# Side-chain replacements in a minibinder against a VapC family toxin

The target is a VapC family toxin of a type II toxin-antitoxin system from Cyanophyceae.

Target sequence: MRVISTADLMEEAVNIALAYGISAYNASYVALSQQVGATLLTLDEKLVRAVAATSYNVRSFNDFTILPLPSV

Starting minibinder: MSAAAKFQKSIIDAAKESGGDKEKFAESAEDALDDLKDAVEEVKDDDSDYSRYLKALYKFAKLLLKDFKEGRDGLTPYGVADHLIVPFFP

Predicted structure:
Amino acid sequence: MRVISTADLMEEAVNIALAYGISAYNASYVALSQQVGATLLTLDEKLVRAVAATSYNVRSFNDFTILPLPSV
Amino acid sequence: MSAAAKFQKSIIDAAKESGGDKEKFAESAEDALDDLKDAVEEVKDDDSDYSRYLKALYKFAKLLLKDFKEGRDGLTPYGVADHLIVPFFP
């Protein structure tokens, strides 16, 4: 488990925000999830797509909800 | 008081004094950010953990305030202050 440095977190968040055009608020959570090895769950589908091609583990809440099957 | 602590106190005070007024908060927060920038310039040639932390705080705070002014994420003055004032270990 990696020890979290506040400076490391803020630096990574700035880099994420600038690289992928997401807010500093969202980027801080993306950075934190990566540093602790956790999945960031979000309702923000734009955020999920913005980092989808990266190694950041950001997933939609919809991946974890049971959706009704369509009636045939 | 360290420059980081002074900045964080100034942001808390700005949020309190704004009374929820986004423009008033932004004006006061910009002043605090300018003071933090000056502090970063004073230590920019230092190769220390504190200098690195102060630079990181400045860059992050600048982006967060920009997002606030653009209305991103529904941020409030207290929301910005809370995000910059992490309950942490000096």
């Amino acid at each position: 488990m990696r020890v979290i440095s506040t400076a490391d977190l803020m630096e990574e968040a700035v880099n994420i925000a600038l690289a992928y055009g997401i807010s500093a608020y969202n980027a801080s959570y993306v950075a934190l999830s990566q540093q602790v090895g956790a999945t960031l769950l979000t309702l923000d589908e734009k955020l999920v797509r913005a980092v989808a091609a990266t190694s950041y583990n950001v997933r939609s809440f919809n991946d974890f909800t049971i959706l009704p099957l369509p009636s045939v | 008081m360290s420059a980081a602590a002074k900045f964080q106190k100034s942001i808390i005070d700005a949020a309190k004094e704004s009374g929820g007024d986004k423009e008033k908060f932004a004006e006061s927060a910009e002043d605090a950010l300018d003071d933090l920038k000056d502090a970063v310039e004073e230590v920019k040639d230092d190769d220390s953990d504190y200098s690195r932390y102060l630079k990181a705080l400045y860059k992050f705070a600048k982006l967060l305030l920009k997002d606030f002014k653009e209305g991103r994420d529904g941020l409030t003055p207290y929301g910005v202050a809370d995000h910059l004032i992490v309950p942490f270990f000096p």

All structures and effects on binding described here come from computation, and none has been measured experimentally.

## Tryptophan in place of both Leu63 and Arg72

This pair of replacements in the binder is predicted to weaken binding greatly. In the starting design, which remains the running best, Leu63 on helix 3 lies against target Val14 and Leu18, while loop residue Arg72 rests on target Ser23 and hydrogen-bonds to the backbone of target Gly21. The variant cannot be placed reliably on the target, possibly because the indole rings are too bulky.

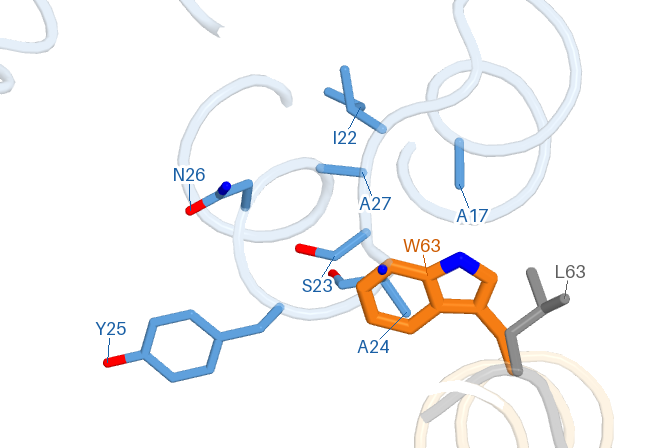
Tryptophan in place of Leu63, overlaid on the earlier pose near target Ala17 and Ile22 to Ala27, with the old side chain gray, the new one orange and target residues blue. Here and below, any dashes link polar atoms that lie close in one sampled model; the description keeps to bonds found in a majority of the models.

## Lysine in place of Arg72 and methionine in place of Asp73

Computed binding goes down sharply, and the variant's position on the target is uncertain. Asp73 normally hydrogen-bonds to target Ser23, a role that methionine fills poorly. Lysine keeps the charge of Arg72 but lacks its branched hydrogen-bonding group, so both replacements may loosen the binder's loop.

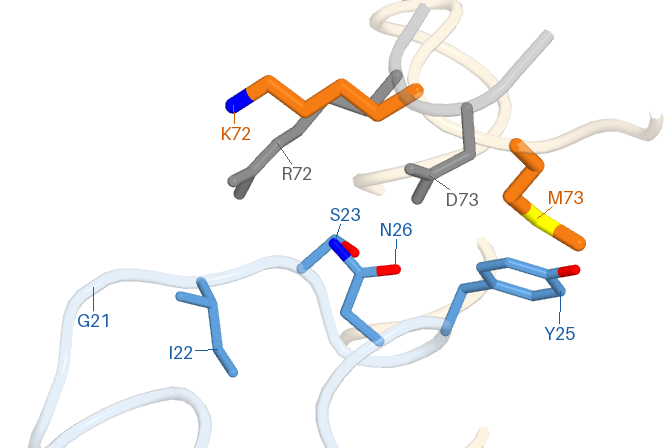
Lysine in place of Arg72 and methionine in place of Asp73, with target Gly21, Ser23 and Tyr25.

## Glutamate in place of Ala56 and phenylalanine in place of Leu63

The variant is expected to be a much weaker binder and has no dependable pose. Ala56, on helix 3, sits against target Ala7 and Met10. Glutamate would bring bulk and negative charge to this nonpolar spot near target Glu11, although the larger ring at position 63 may also contribute.

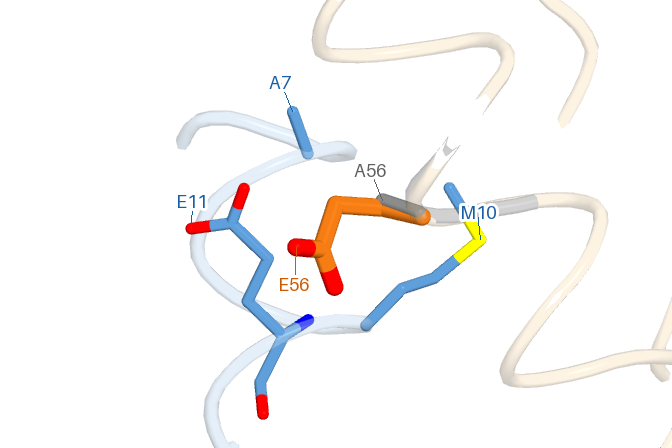
Glutamate in place of Ala56, overlaid on the earlier pose beside target Ala7, Met10 and Glu11.

## Leucine in place of Arg52 and isoleucine in place of Leu64

Predicted affinity decreases steeply, with no clear binding arrangement. Leucine cannot form the salt bridges that Arg52 makes from helix 3 to target Asp8 and Glu11. Leu64, on the same helix, contacts target Ala24 and Tyr25, and isoleucine, which branches closer to the backbone, may fit there less well.

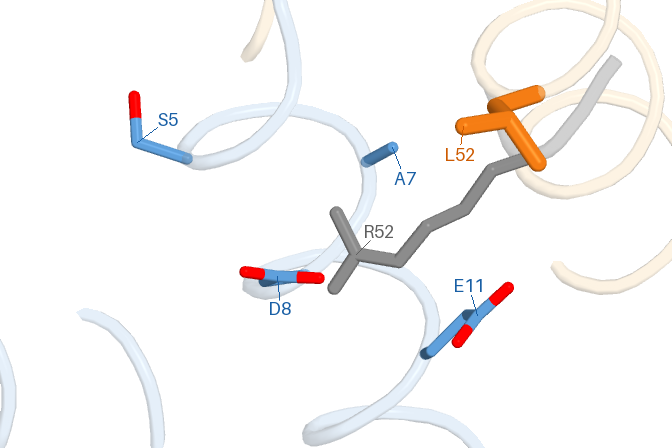
Leucine in place of Arg52, with target Ala7, Asp8 and Glu11.

## Alanine in place of Arg52 and glutamate in place of Asp73

Computed binding stays about level, and the running best is unchanged. Ala52 gives up the salt bridges and only grazes target Ala7. The longer Glu73 keeps the hydrogen bond to target Ser23, adds one to target Asn26 and reaches target Tyr25, but approaches the like charge of target Asp44.

Elsewhere, binder Asp67 gains a hydrogen bond to the target Tyr25 backbone, while Arg72 loses its bond to target Gly21 and Tyr53 leaves target Thr6. Gains and losses may cancel. The salt bridges appear dispensable here, which casts suspicion on Ile64 in the preceding variant.

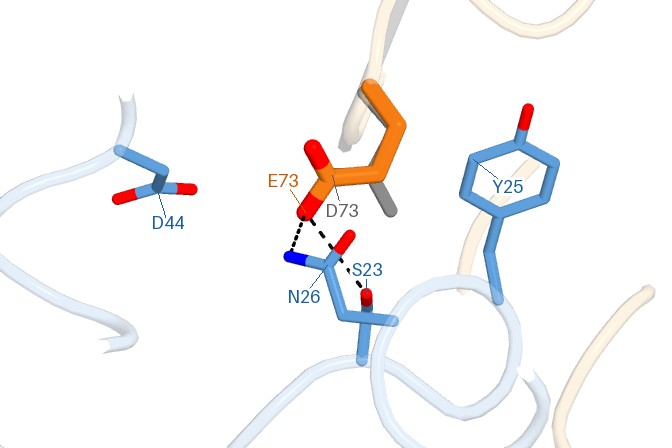
Glutamate in place of Asp73, with target Ser23, Tyr25, Asn26 and Asp44.

## Aspartate in place of Ala56, phenylalanine in place of Leu64 and serine in place of Arg72

This variant is predicted to bind far more weakly, and its placement is unresolved. An acid again faces target Ala7 and Met10, a rigid ring must fit against target Ala24 and Tyr25, and serine is probably too short to reach target Gly21. Any of these could be responsible.

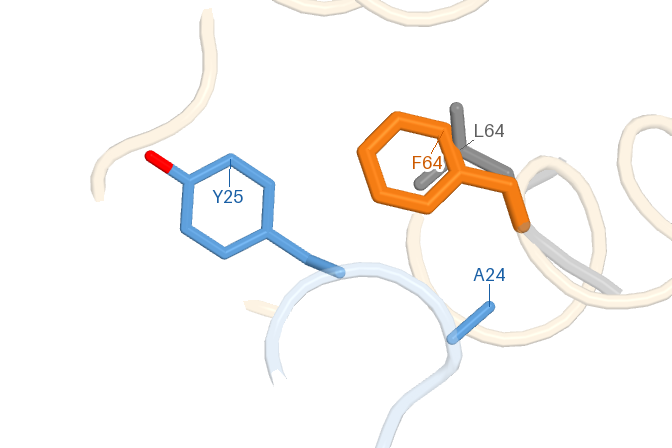
Phenylalanine in place of Leu64, overlaid on the earlier pose beside target Ala24 and Tyr25.

## Isoleucine in place of Lys59, valine in place of Leu64 and glutamine in place of Asp73

A large decrease in predicted affinity follows, again without a trustworthy pose. Lys59, on helix 3, only brushes target Val14 and has little contact to lose. Valine may fall short of target Ala24 and Tyr25, and glutamine removes the charge from the hydrogen-bond partner of target Ser23.

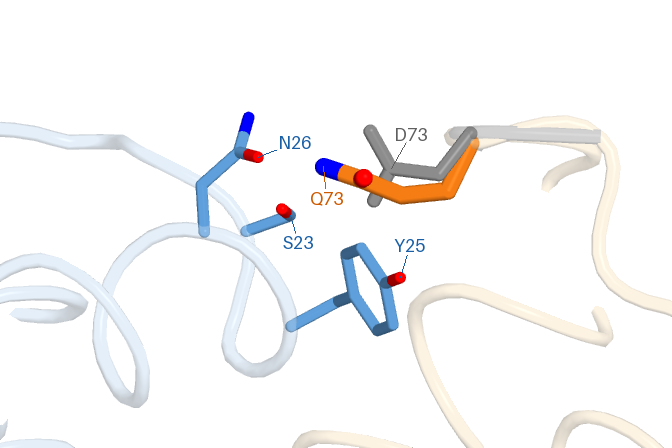
Glutamine in place of Asp73, overlaid on the earlier pose near target Ser23, Tyr25 and Asn26.

## Glutamine in place of both Phe60 and Arg72

Computed binding goes down heavily, and no convincing complex emerges. Phe60 projects from helix 3 into a largely nonpolar patch formed by target Met10, Ala13, Val14, Ala24 and Ser28. A flexible polar amide would probably fill this site poorly, though its effect cannot be separated from the loss of Arg72.

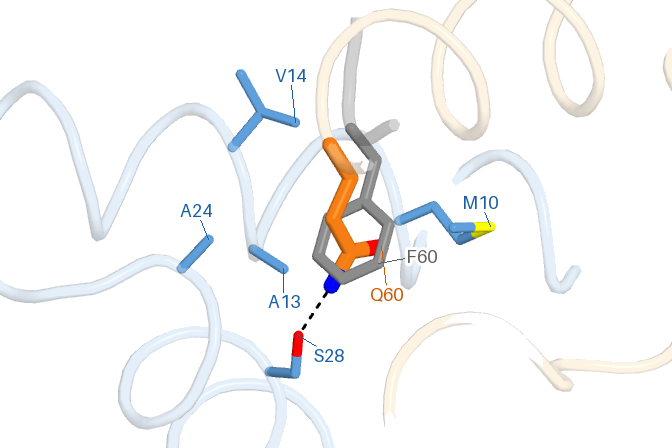
Glutamine in place of Phe60, with target Met10, Ala13, Val14, Ala24 and Ser28.

## Tyrosine in place of Phe60, lysine in place of Leu64 and proline in place of Leu75

These replacements are predicted to weaken binding and leave the pose in doubt. Tyrosine preserves the aromatic ring, but Leu64 and loop residue Leu75 both lie against target Tyr25. Lysine introduces a charge there and proline constrains the loop, so that contact may suffer from both sides.

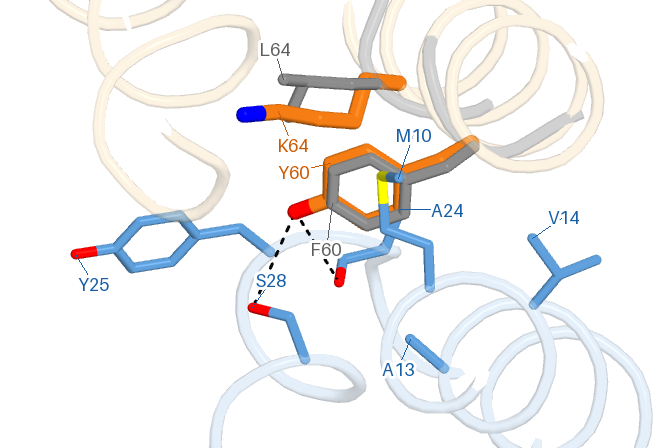
Tyrosine in place of Phe60 and lysine in place of Leu64, with target Met10, Val14, Ala24 and Tyr25.

## Phenylalanine in place of Leu57 and tryptophan in place of Phe60

The result is expected to be a far weaker binder, with no well-defined position on the target. Leu57 and Phe60 are about a helical turn apart and both touch target Met10. Enlarging them together plausibly overfills the space, even though both remain hydrophobic.

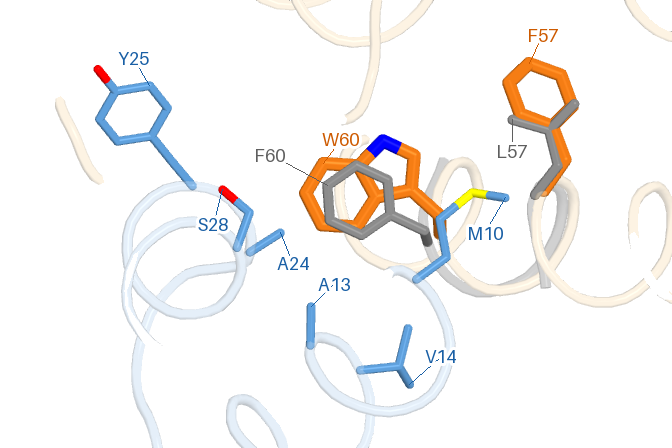
Phenylalanine in place of Leu57 and tryptophan in place of Phe60, with target Met10, Ala13, Val14 and Ser28.

## Tyrosine in place of Phe60 and histidine in place of Asp67

Predicted affinity is essentially unchanged, so neither replacement is carried forward. Tyr60 keeps the contacts of phenylalanine and adds a hydrogen bond to the target Ala24 backbone. His67, on helix 3, retains the aspartate's contact with target Ser23 and its bond to that same backbone, and also presses against Ala24. Binder Ala56 now touches target Glu11.

The added contacts bring no net benefit. Because tyrosine is tolerated here, Lys64 or Pro75 is the likelier cause of the earlier loss that included it.

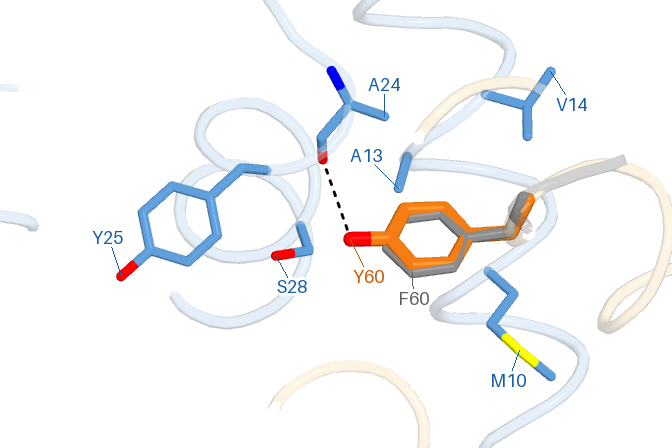
Tyrosine in place of Phe60, with target Met10, Ala13, Val14, Ala24 and Ser28.

## Methionine in place of Arg52 and isoleucine in place of His83

Computed binding goes down, and the pose becomes unreliable. His83, on helix 4, lies against target Tyr25 and Tyr29 and hydrogen-bonds to target Ser28. Isoleucine offers neither a flat ring nor a polar atom. Since an earlier variant tolerates losing Arg52, position 83 is the more probable cause.

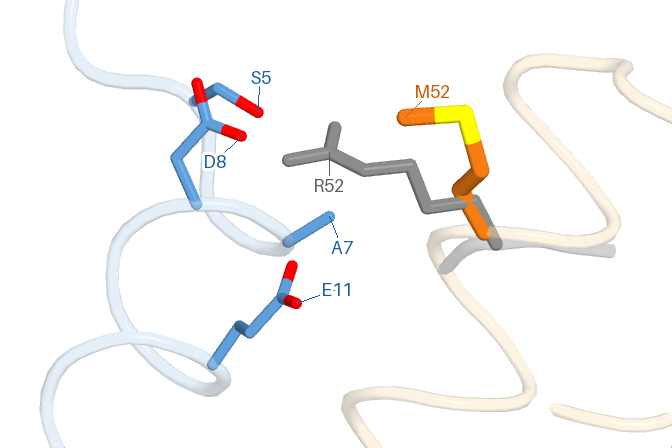
Methionine in place of Arg52, with target Ala7, Asp8 and Glu11.

## Arginine in place of Lys59 and valine in place of Ile85

This variant is predicted to bind more tightly and becomes the running best. Arg59 settles against target Val14, which lysine only skims. Position 85, on helix 4, has no persistent target contact with either side chain. The broader arginine may cover the edge of the nonpolar patch better, but an indirect effect of valine cannot be excluded.

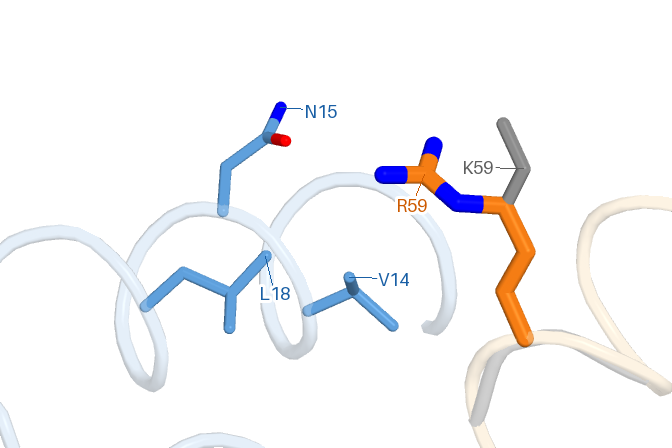
Arginine in place of Lys59, with target Val14, Asn15 and Leu18.

## Lysine in place of Ile12, asparagine in place of Glu70 and proline in place of Phe89

Predicted affinity increases, and all three replacements join the running best. Binder positions 12 and 70, on helices 1 and 3, have no lasting target contact before or after. In the terminal loop, Pro89 gives up phenylalanine's faint contact with target Leu32, and binder Phe88 leaves target Ser28. The contacts do not explain the gain.

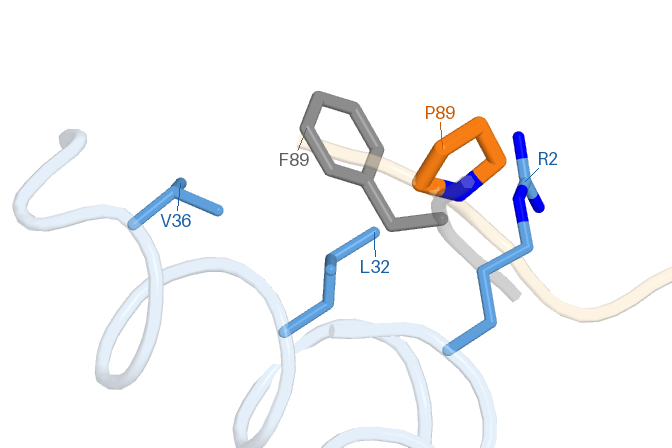
Proline in place of Phe89, with target Arg2, Leu32 and Val36.

## Glycine in place of Asp45, lysine in place of Arg72 and phenylalanine in place of His83

The combination is predicted to weaken binding and is not retained. Loop position 45 makes no regular contact with the target in either form. Lys72 loses the arginine's hydrogen bond to target Gly21 and its contact with target Ile22, keeping only a light touch on target Ser23.

Phe83 still lies against target Tyr25 and Tyr29 but cannot hydrogen-bond to target Ser28. Together with the isoleucine variant, this suggests that position 83 benefits from a polar ring, although neither variant isolates it.

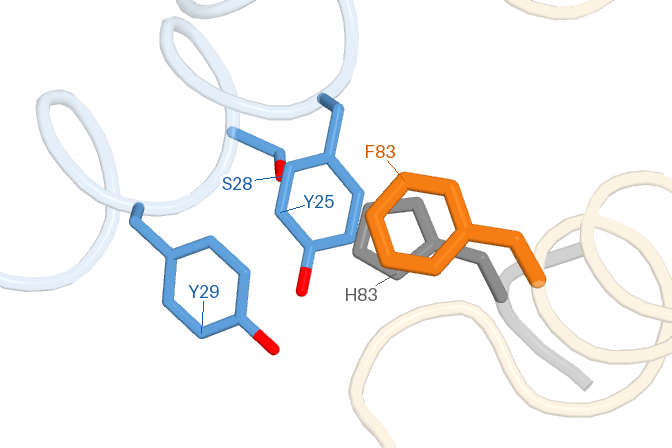
Phenylalanine in place of His83, with target Tyr25, Ser28 and Tyr29.

## Asparagine in place of Pro87 and tyrosine in place of Phe88

Computed binding goes up greatly, making this variant the running best. At the end of helix 4, Asn87 keeps little of the proline's contact with target Thr6, but the backbone of binder Pro89 now hydrogen-bonds to that threonine. Tyr88 lies against target Leu9 and Met10, whereas phenylalanine contacts target Leu32. Binder Asp73 also gains contact with target Tyr25, and Arg52 no longer leans on target Glu11, though their salt bridge persists.

Removing the proline may free the tail to swing its aromatic ring onto the nonpolar surface beside the main patch. The gain cannot be assigned to either replacement alone.

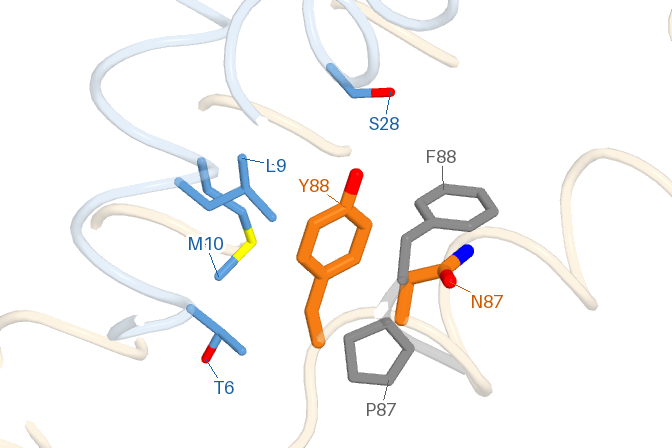
Asparagine in place of Pro87 and tyrosine in place of Phe88, with the old binder overlaid on the new pose near target Thr6, Leu9, Met10 and Ser28.

## Phenylalanine in place of both Tyr53 and Arg72

The variant is expected to be a weaker binder than the running best and is set aside. Phe53, on helix 3, keeps the contact with target Met10 and adds target Ala7. Phe72 still touches target Ser23 but loses target Ile22 and the hydrogen bond to target Gly21, and binder Asp73 leaves target Tyr25. The losses in the loop probably outweigh the added packing.

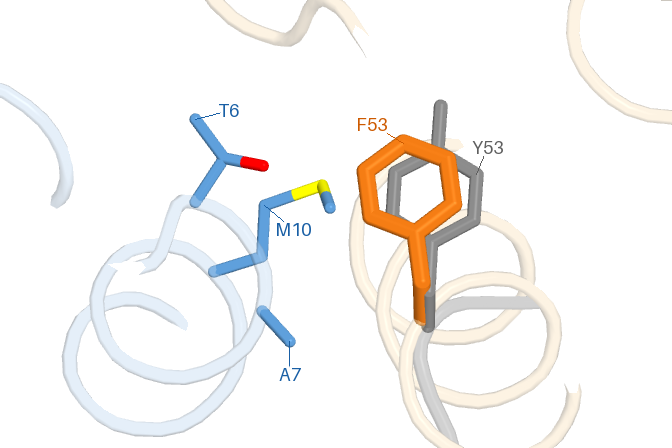
Phenylalanine in place of Tyr53, with target Thr6, Ala7 and Met10.

## The final design and what the target favors

The best design overall is the variant that introduces Asn87 and Tyr88, and it also carries Lys12, Arg59, Asn70, Val85 and Pro89. It is predicted to bind far more tightly than the starting design, with a confidently modelled interface.

Final sequence: MSAAAKFQKSIKDAAKESGGDKEKFAESAEDALDDLKDAVEEVKDDDSDYSRYLKALYRFAKLLLKDFKNGRDGLTPYGVADHLVVNYPP

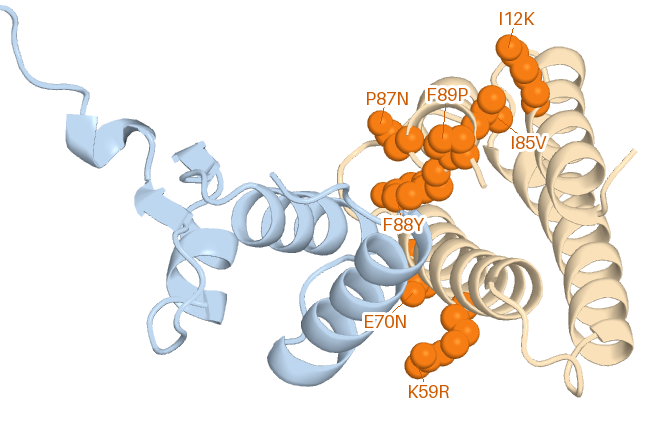
The final complex, with the target pale blue, the binder pale orange and the side chains that differ from the start as orange spheres.

The predictions favor a closely fitted nonpolar face on binder helix 3. Phenylalanine or tyrosine at position 60 occupies the patch between target Met10, Val14 and Ala24, surrounded by a small Ala56 and by leucines at 57, 63 and 64. Variants with an acid at 56, larger rings at 57, 60 or 63, glutamine at 60, or any tested replacement of Leu64 all have lower predicted affinity. Each carries other changes as well, so these preferences are inferences.

Around this core, the predictions favor hydrogen-bonding side chains: aspartate or histidine at 67 for the target Ala24 backbone, aspartate or glutamate at 73 for target Ser23, and histidine at 83 for target Ser28. Arg72 is best kept, since every variant that replaces it is predicted to bind more weakly, whereas the Arg52 salt bridges appear less critical. The computed gains accompany Arg59 against target Val14 and a tail that places Tyr88 on target Leu9 and Met10 while its backbone hydrogen-bonds to target Thr6.